User: The target is the RecA-dependent recombination enhancement nuclease from Pseudomonadota.

Target sequence: MKIGRSTGKPTKAQEARWDAIREKGCIACRTRGWVVTPEIHHLTTGGKHGQKRLGHDYTIGLCAWHHRGVMPAGHTERLMERSYGPSYALSPRAFRETFGNDDALLAFQNALIVMRMSA

Starting minibinder: LIKMLRDFKQVLAGLEGARGVSDAIVDYVISEIIHKLKKVKELREFAEEVKRAFEEWKRAKREGKNVSNKDFYREMLELFKKKLREEERRARQ

The predicted pose of the binder on its target:
Amino acid sequence: MKIGRSTGKPTKAQEARWDAIREKGCIACRTRGWVVTPEIHHLTTGGKHGQKRLGHDYTIGLCAWHHRGVMPAGHTERLMERSYGPSYALSPRAFRETFGNDDALLAFQNALIVMRMSA
Amino acid sequence: LIKMLRDFKQVLAGLEGARGVSDAIVDYVISEIIHKLKKVKELREFAEEVKRAFEEWKRAKREGKNVSNKDFYREMLELFKKKLREEERRARQ
């Protein structure tokens, strides 16, 4: 049975992961050629039954739009969707169809992290 | 160079095992792998081999063929497994 929380503070490896996520930018924006500051998104609902039991290891970086549907002043959801694709929070099915499901998103984030460390 | 090949094998294995990997993810990841491989003198010929397979994948997608991204990553994973075994063998000599 998974308790669902860490021991209280992140390990050195988890801190390095979050730093790498911040450096790599929003993974959805990155596929579109942009580097936009991300927020840490925890894959809890989609990845929980996919054998992903460690919350800190199941994280991806998504910008405020892709993560929470937050947009700059003067923008509309339609403009944001046209320019940046769907938001995970507002249109999770469309987001997964556009960028990949949770497994693919995690694998992509992990790929970006591994390649940073290898180079 | 062996560490780099092991890391890229790990990347390819993760993506091959994931469902729903988009064309955009394939394009980005393989492009980055090729770029990094080209920086290693001993891997430039291998990088060209990977690039040729990538160009075939891109061509098939442009032609509208039913190309599986999972199958493409499986092919790439096998290329890297083979190359890694070769380099590990050389390093032991």

Advisor: All structures here are computer models, and the effects on binding are predicted from them rather than measured.

User: What's the predicted binding verdict on the binder edits K3R and V11R?

Advisor: Unfavorable: much weaker predicted binding. Both sit in binder helix 1. K3 only grazes target S118, and R3 has no stable contact. V11 rests against target A111 and V114; R11 stays on A111 and hydrogen bonds to its backbone but loses V114, while binder F8 leaves target M115. A long, charged side chain probably suits this nonpolar patch poorly, though the step doesn't separate the edits. The starting design remains the current lead.

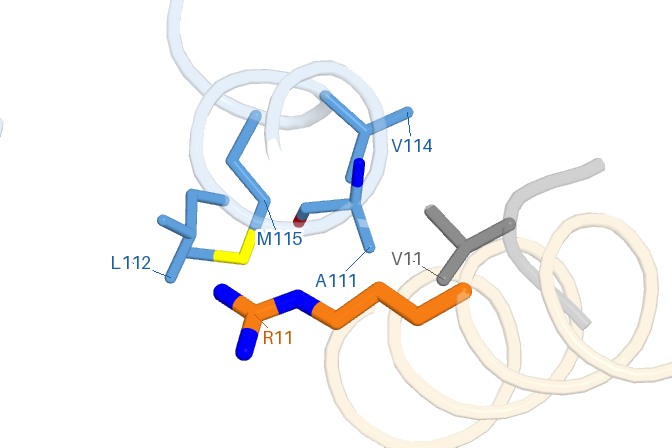
Binder edit V11R, with the old side chain in gray, the new one in orange, and target A111, L112, V114 and M115 in blue. Only one of the repeated predictions is pictured each time, with dashes for its possible hydrogen bonds; the discussion ignores those that don't recur across predictions.

User: Characterise the modelled outcome of L15Y with R19M.

Advisor: Predicted binding is greatly impaired. In helix 1, Y15 lies against target A107 as leucine does, and in the following loop M19 keeps the hydrogen bond from its backbone to target N101. Binder K36 even gains a hydrogen bond to the backbone of target R116. These contacts don't explain the drop. Neither edit is kept.

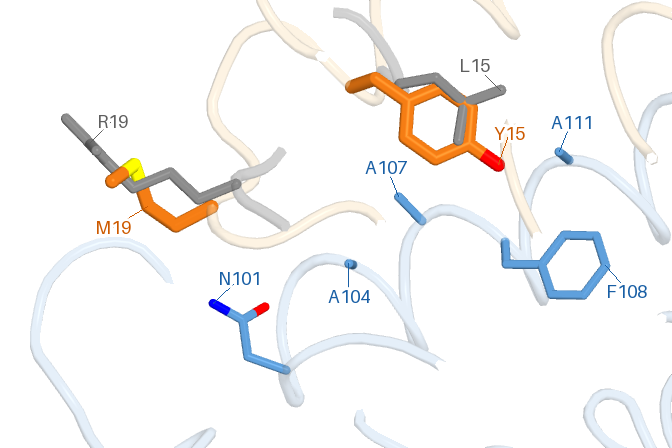
Binder edits L15Y and R19M with target N101, A104, A107, F108 and A111.

User: Identify the expected impact of A18M and Y28L on binding strength.

Advisor: Computed binding strength decreases sharply. In the loop, A18 touches target D103, and M18 extends to A104 and A107 too. In helix 2, Y28 lies against target R30, F108 and L112 and hydrogen bonds to R30; L28 loses that bond and the L112 contact. Binder I33 newly meets target M115. Losing the broad aromatic ring may outweigh the gains, but the methionine could also be responsible. Both edits are dropped.

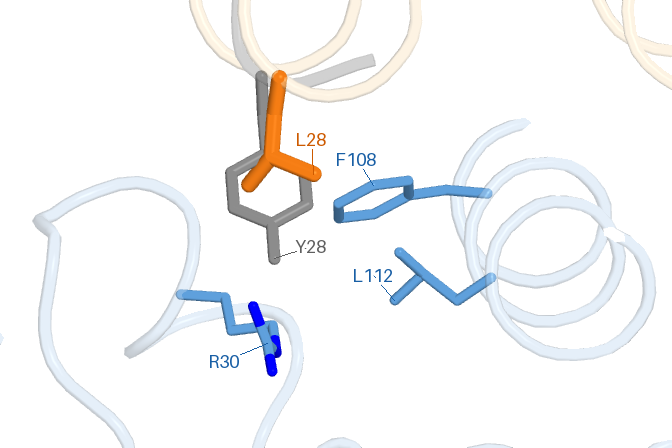
Binder edit Y28L beside target R30, F108 and L112.

User: Before I put D7F and S22M on the order sheet, are they predicted to hurt binding?

Advisor: Yes, modelled binding suffers. In helix 1, F7 keeps the aspartate's contact with target V114 but trades S118 for M117. In the loop, S22 hydrogen bonds to the backbone of target F99, whereas M22 simply leans on F99 and G100. Methionine has no hydroxyl to offer that backbone, which may contribute, though either edit could carry the cost. The current lead stays.

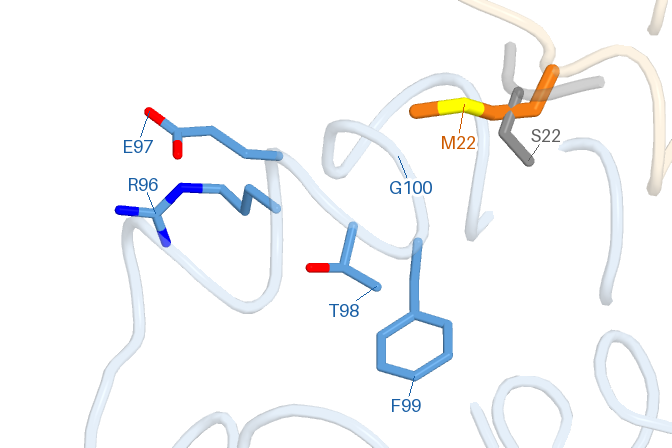
Binder edit S22M near target R96, E97, T98, F99 and G100.

User: Does Y28D weaken or strengthen predicted binding?

Advisor: Neither; the prediction is about steady. D28 replaces the tyrosine's hydrogen bond to target R30 with a salt bridge and still touches F108, but loses L112. Binder V29 gains target A111, while binder L15 leaves target A107 and binder S22 loses its bond to target F99. Pairing opposite charges plausibly makes up for the lost ring. With no clear gain, the edit isn't kept.

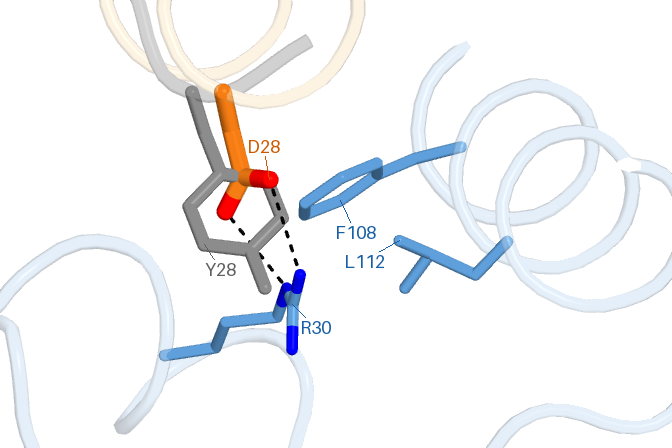
Binder edit Y28D with target R30, F108 and L112.

User: Weaker or stronger in the model: the binder with F8L and G20L?

Advisor: Weaker, by prediction. In helix 1, L8 meets target M115 as phenylalanine does. In the loop, L20 only skims target G100, N101 and A104, like the glycine. Binder K36 gains a hydrogen bond to the backbone of target M115, but binder R19 loses its backbone bond to target N101. Glycine may allow a loop shape that other residues resist, although G20L isn't isolated here. Neither edit carries forward.

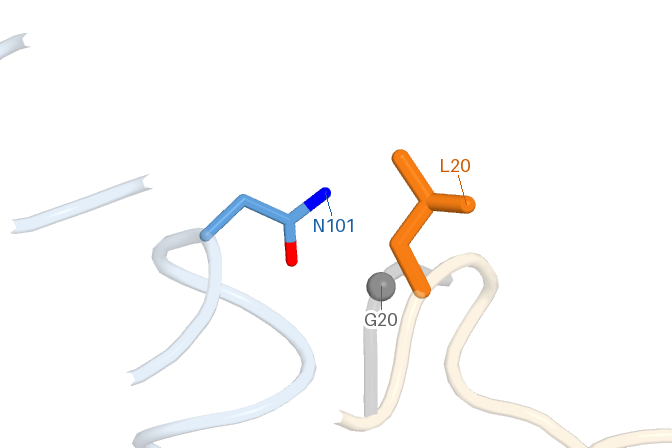
Binder edit G20L near target N101.

User: What's the predicted verdict on R19M with G20S?

Advisor: Unfavorable: binding is expected to weaken. The backbone hydrogen bond from binder position 19 to target N101 disappears, leaving M19 just brushing target N101 and D103. S20 remains as loosely engaged as glycine, and binder A18 picks up target A104. A subtly reshaped loop could account for this, but the edits' shares are unknown. The current lead is unchanged.

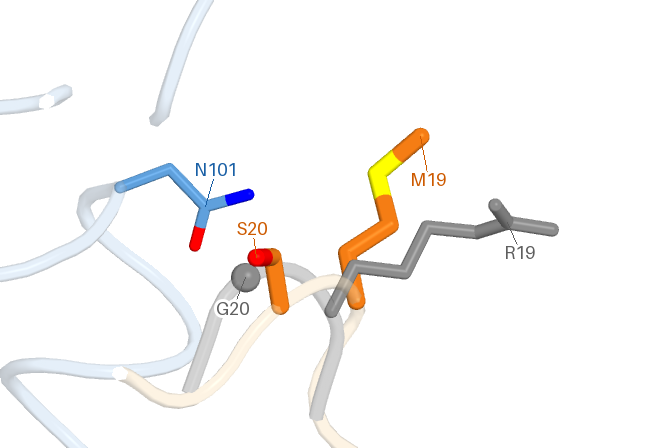
Binder edits R19M and G20S beside target N101.

User: Characterise the computed outcome of I25L.

Advisor: Predicted binding is impaired. In helix 2, I25 sits against target F108; L25 keeps that contact and adds target A104, so the contacts alone don't explain the loss. Isoleucine branches closer to the backbone, and that shape may fit the aromatic ring better. I25 stays.

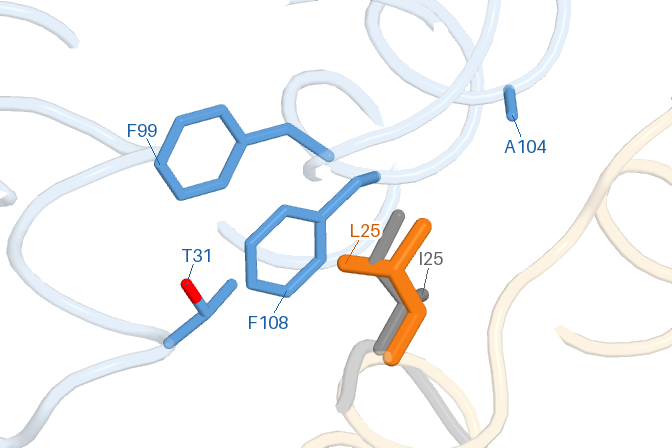
Binder edit I25L among target T31, F99, A104 and F108.

User: Identify the predicted impact of Y28G.

Advisor: Modelled binding strength decreases greatly. Without a side chain, binder position 28 loses its hold on target R30 and L112 and scarcely reaches F108. A new contact between binder I33 and target M115 doesn't compensate. Unlike aspartate, glycine offers nothing in place of the ring, and it may also loosen helix 2. The edit is dropped.

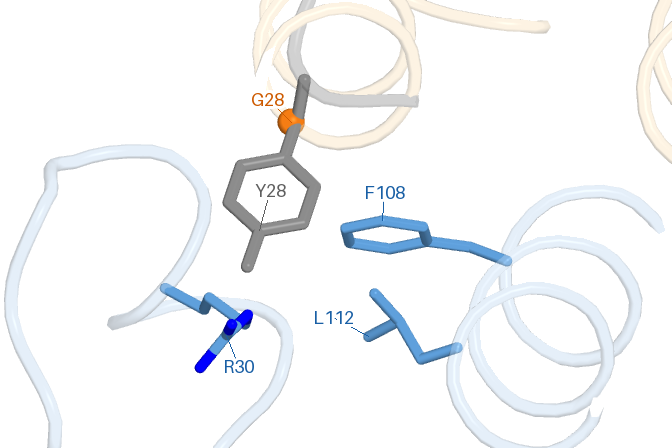
Binder edit Y28G facing target R30, F108 and L112.

User: Before I order G20S with V29F, is the pair expected to hurt binding?

Advisor: Yes, predicted binding suffers badly. In helix 2, V29 touches target F108, while F29 spreads across F108, A111, L112 and M115. S20 stays marginal, grazing target N101 and A104. Meanwhile binder A18 leaves target D103, and binder R19 loses its backbone bond to target N101. The bulky ring may prop the helices apart, or serine may disturb the loop. Neither is kept.

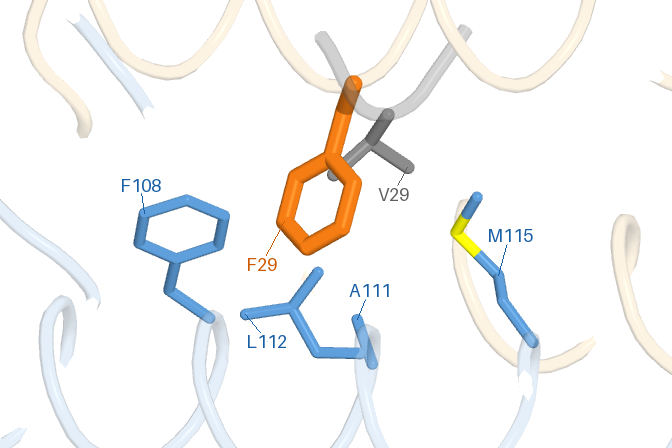
Binder edit V29F with target F108, A111, L112 and M115.

User: Does L15R weaken or strengthen binding in the model?

Advisor: It weakens predicted binding by a large margin. L15 rests on target A107, but R15 finds no lasting partner. The nearby binder loop also lets go, with A18 leaving target D103 and R19 losing its bond to target N101. The leucine's nonpolar contact probably helps seat this end of helix 1 and the loop beyond it. L15 stays.

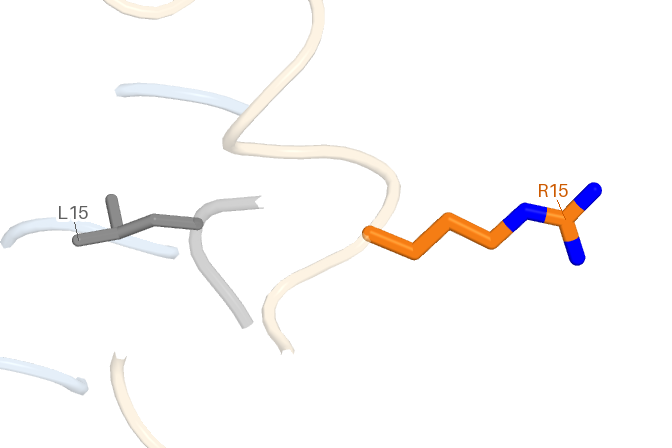
Binder edit L15R, with the old binder laid onto the new pose and no target residue close enough to draw.

User: Weaker or stronger, by prediction: the binder with V11W?

Advisor: Weaker in the model. W11 keeps the valine's contacts with target A111 and V114, adds M115, and hydrogen bonds to the backbone of A111. Those gains don't explain the decline. Together with the V11R step, it suggests that a compact side chain fits best this close to the target helix. The starting design is still the current lead.

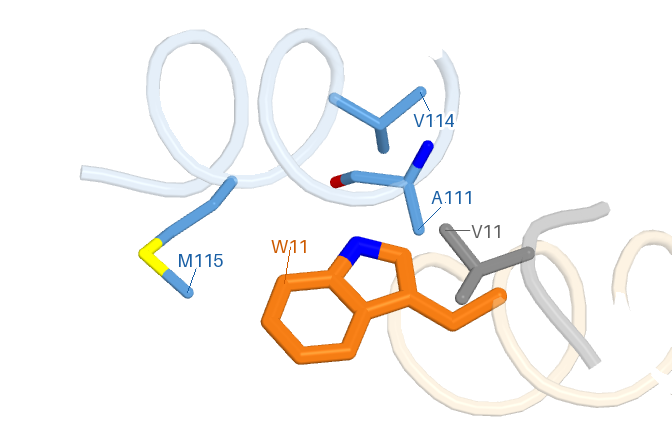
Binder edit V11W beside target A111, V114 and M115.

User: What's the modelled verdict on F8I?

Advisor: Indifferent: no real change in predicted binding. F8 lies against target M115, whereas I8 makes no consistent contact, and binder K36 gains a hydrogen bond to that methionine's backbone. Either the ring contributes little or the new bond offsets its loss. The edit isn't adopted.

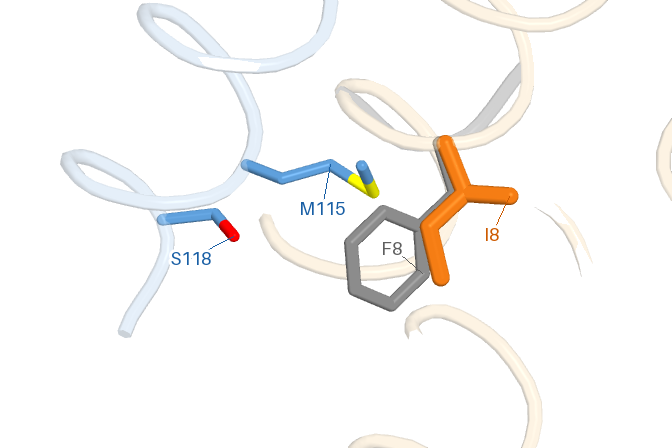
Binder edit F8I near target M115 and S118.

User: Characterise the expected outcome of R19E.

Advisor: Predicted binding is improved. The backbone of R19 hydrogen bonds to target N101; that of E19 bonds to both N101 and D103. Since these bonds come from the binder's main chain, the side chain probably acts indirectly, perhaps by letting the loop settle against the start of the target helix. Attraction to D103 can't explain it, as both residues are acidic. The R19E design becomes the current lead.

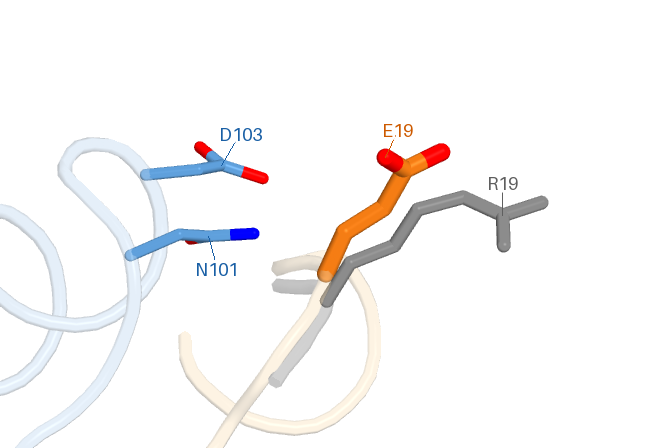
Binder edit R19E with target N101 and D103.

User: Identify the predicted impact of adding L1M and F8R.

Advisor: Computed binding strength increases over the current lead. At the binder's N-terminus, neither L1 nor M1 holds a target contact. R8 lies against target M115 as the phenylalanine does, and binder V11 now reaches M115 too. Arginine's hydrocarbon stem may supply the packing while its charged tip faces water, but neither edit can be credited alone. Both join R19E in the current lead.

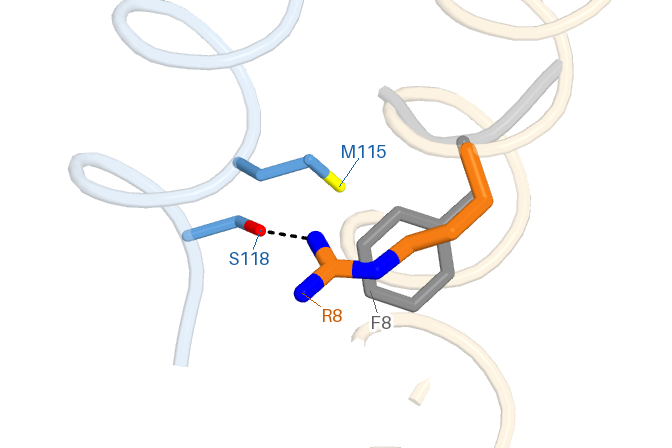
Binder edit F8R beside target M115 and S118.

User: Before D7F and V29T go on the order sheet, do they hurt predicted binding?

Advisor: Yes, modelled binding suffers greatly, and the binder sits differently on the target. Binder position 7 moves from target V114 to M115, while T29 keeps the valine's contact with target F108 and adds L112. Threonine brings a hydroxyl to a nonpolar patch, which may be costly, but paired edits and a changed pose leave the cause open. Both are dropped.

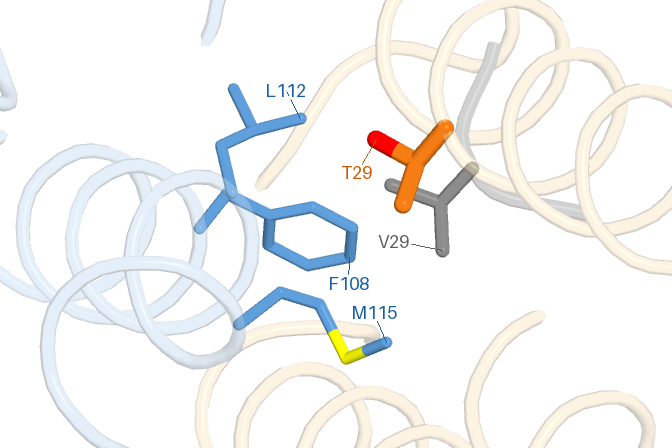
Binder edit V29T with target F108, L112 and M115.

User: Do D7F and G20N weaken or strengthen computed binding?

Advisor: They weaken it greatly in the prediction, again with an altered pose. F7 gives up the aspartate's contact with target V114 and only brushes M115. Where glycine hardly engages, N20 rests on target N101 and forms a backbone-to-backbone hydrogen bond with it. Every step containing D7F fares worse, but so does every step replacing G20, so neither takes sole blame. The current lead holds.

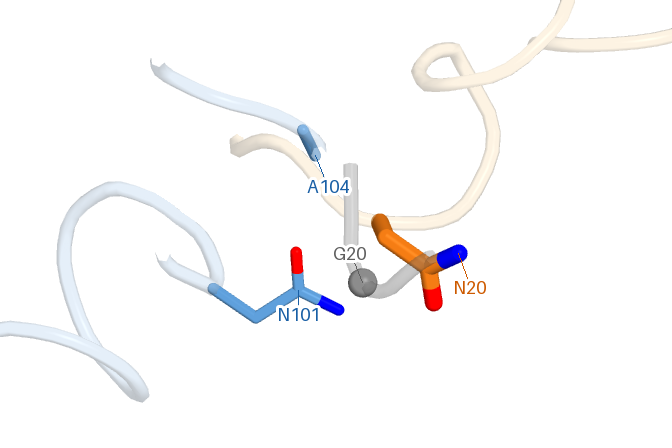
Binder edit G20N near target N101 and A104.

User: Weaker or stronger in the prediction: the binder with D7N?

Advisor: Neither; modelled binding is about the same. N7 keeps the contact with target V114, adds a hydrogen bond to its backbone and reaches S118, while binder L15 gains target A111. The amide can donate a hydrogen bond that charged aspartate cannot, yet either small polar residue seems to serve. D7 stays.

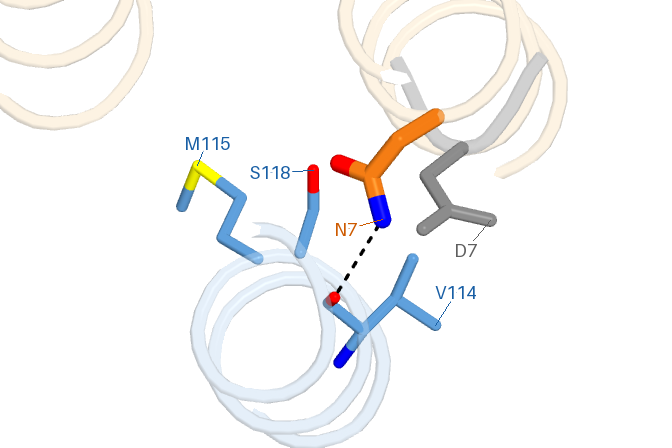
Binder edit D7N beside target V114, M115 and S118.

User: What's the predicted verdict on Y28F?

Advisor: Indifferent: no real change in binding is expected. F28 loses the hydrogen bond to target R30 but still lies against R30, F108 and L112. This suggests that the tyrosine's ring matters more than its hydroxyl. The current lead keeps Y28.

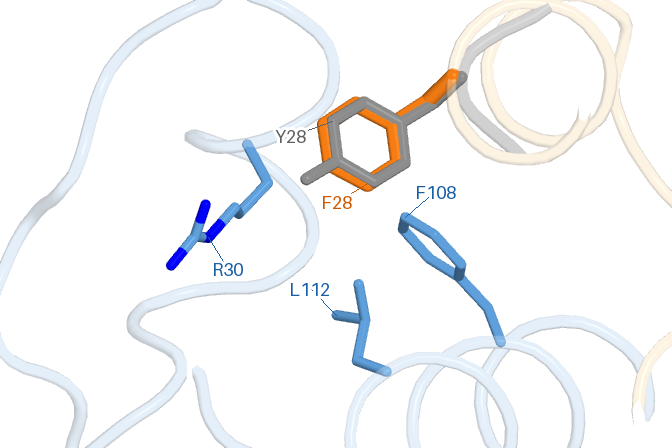
Binder edit Y28F with target R30, F108 and L112.

User: Which design is best overall?

Advisor: The one carrying L1M, F8R and R19E, which is predicted to bind better than the start and has a confidently modelled interface.

Final sequence: MIKMLRDRKQVLAGLEGAEGVSDAIVDYVISEIIHKLKKVKELREFAEEVKRAFEEWKRAKREGKNVSNKDFYREMLELFKKKLREEERRARQ

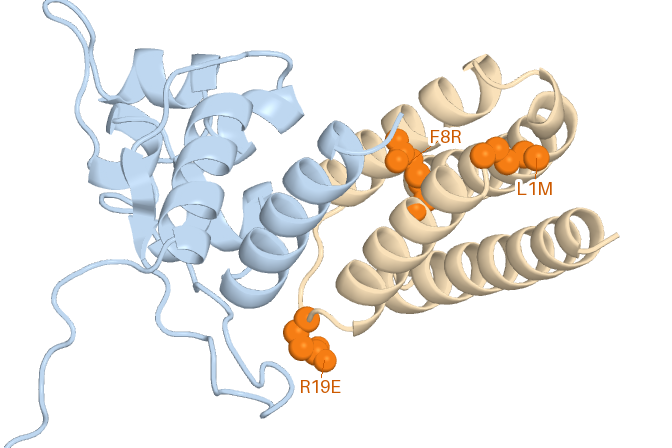
The whole final complex, with the target in pale blue, the binder in pale orange, and the side chains changed by L1M, F8R and R19E as orange spheres.

User: What does this target want from a binder?

Advisor: The predictions favor closely fitting nonpolar side chains along the target helix from A104 to M115. Binder V11 covers target A111, V114 and M115, binder L15 meets target A107, and binder I25 and V29 meet target F108. At binder position 28, they favor an aromatic ring across target R30, F108 and L112, although an aspartate paired with R30 does about as well.

In the binder loop, they favor E19, whose backbone bonds to target N101, D103 and A104. They also lean toward keeping G20, and S22 for its bond to the backbone of target F99, though that evidence comes from paired edits. Binder position 7 accepts aspartate or asparagine, and position 8 is fairly tolerant, with arginine favored alongside L1M.

The binder edits to avoid, by these predictions, are tryptophan at 11, arginine at 15, leucine at 25 and glycine at 28. Less certainly, so are arginine at 11, phenylalanine at 7, and a bulky or polar replacement at 29. Extra contacts often accompany weaker predicted binding here, so the predictions seem to favor a close fit and a well-seated loop over added bulk.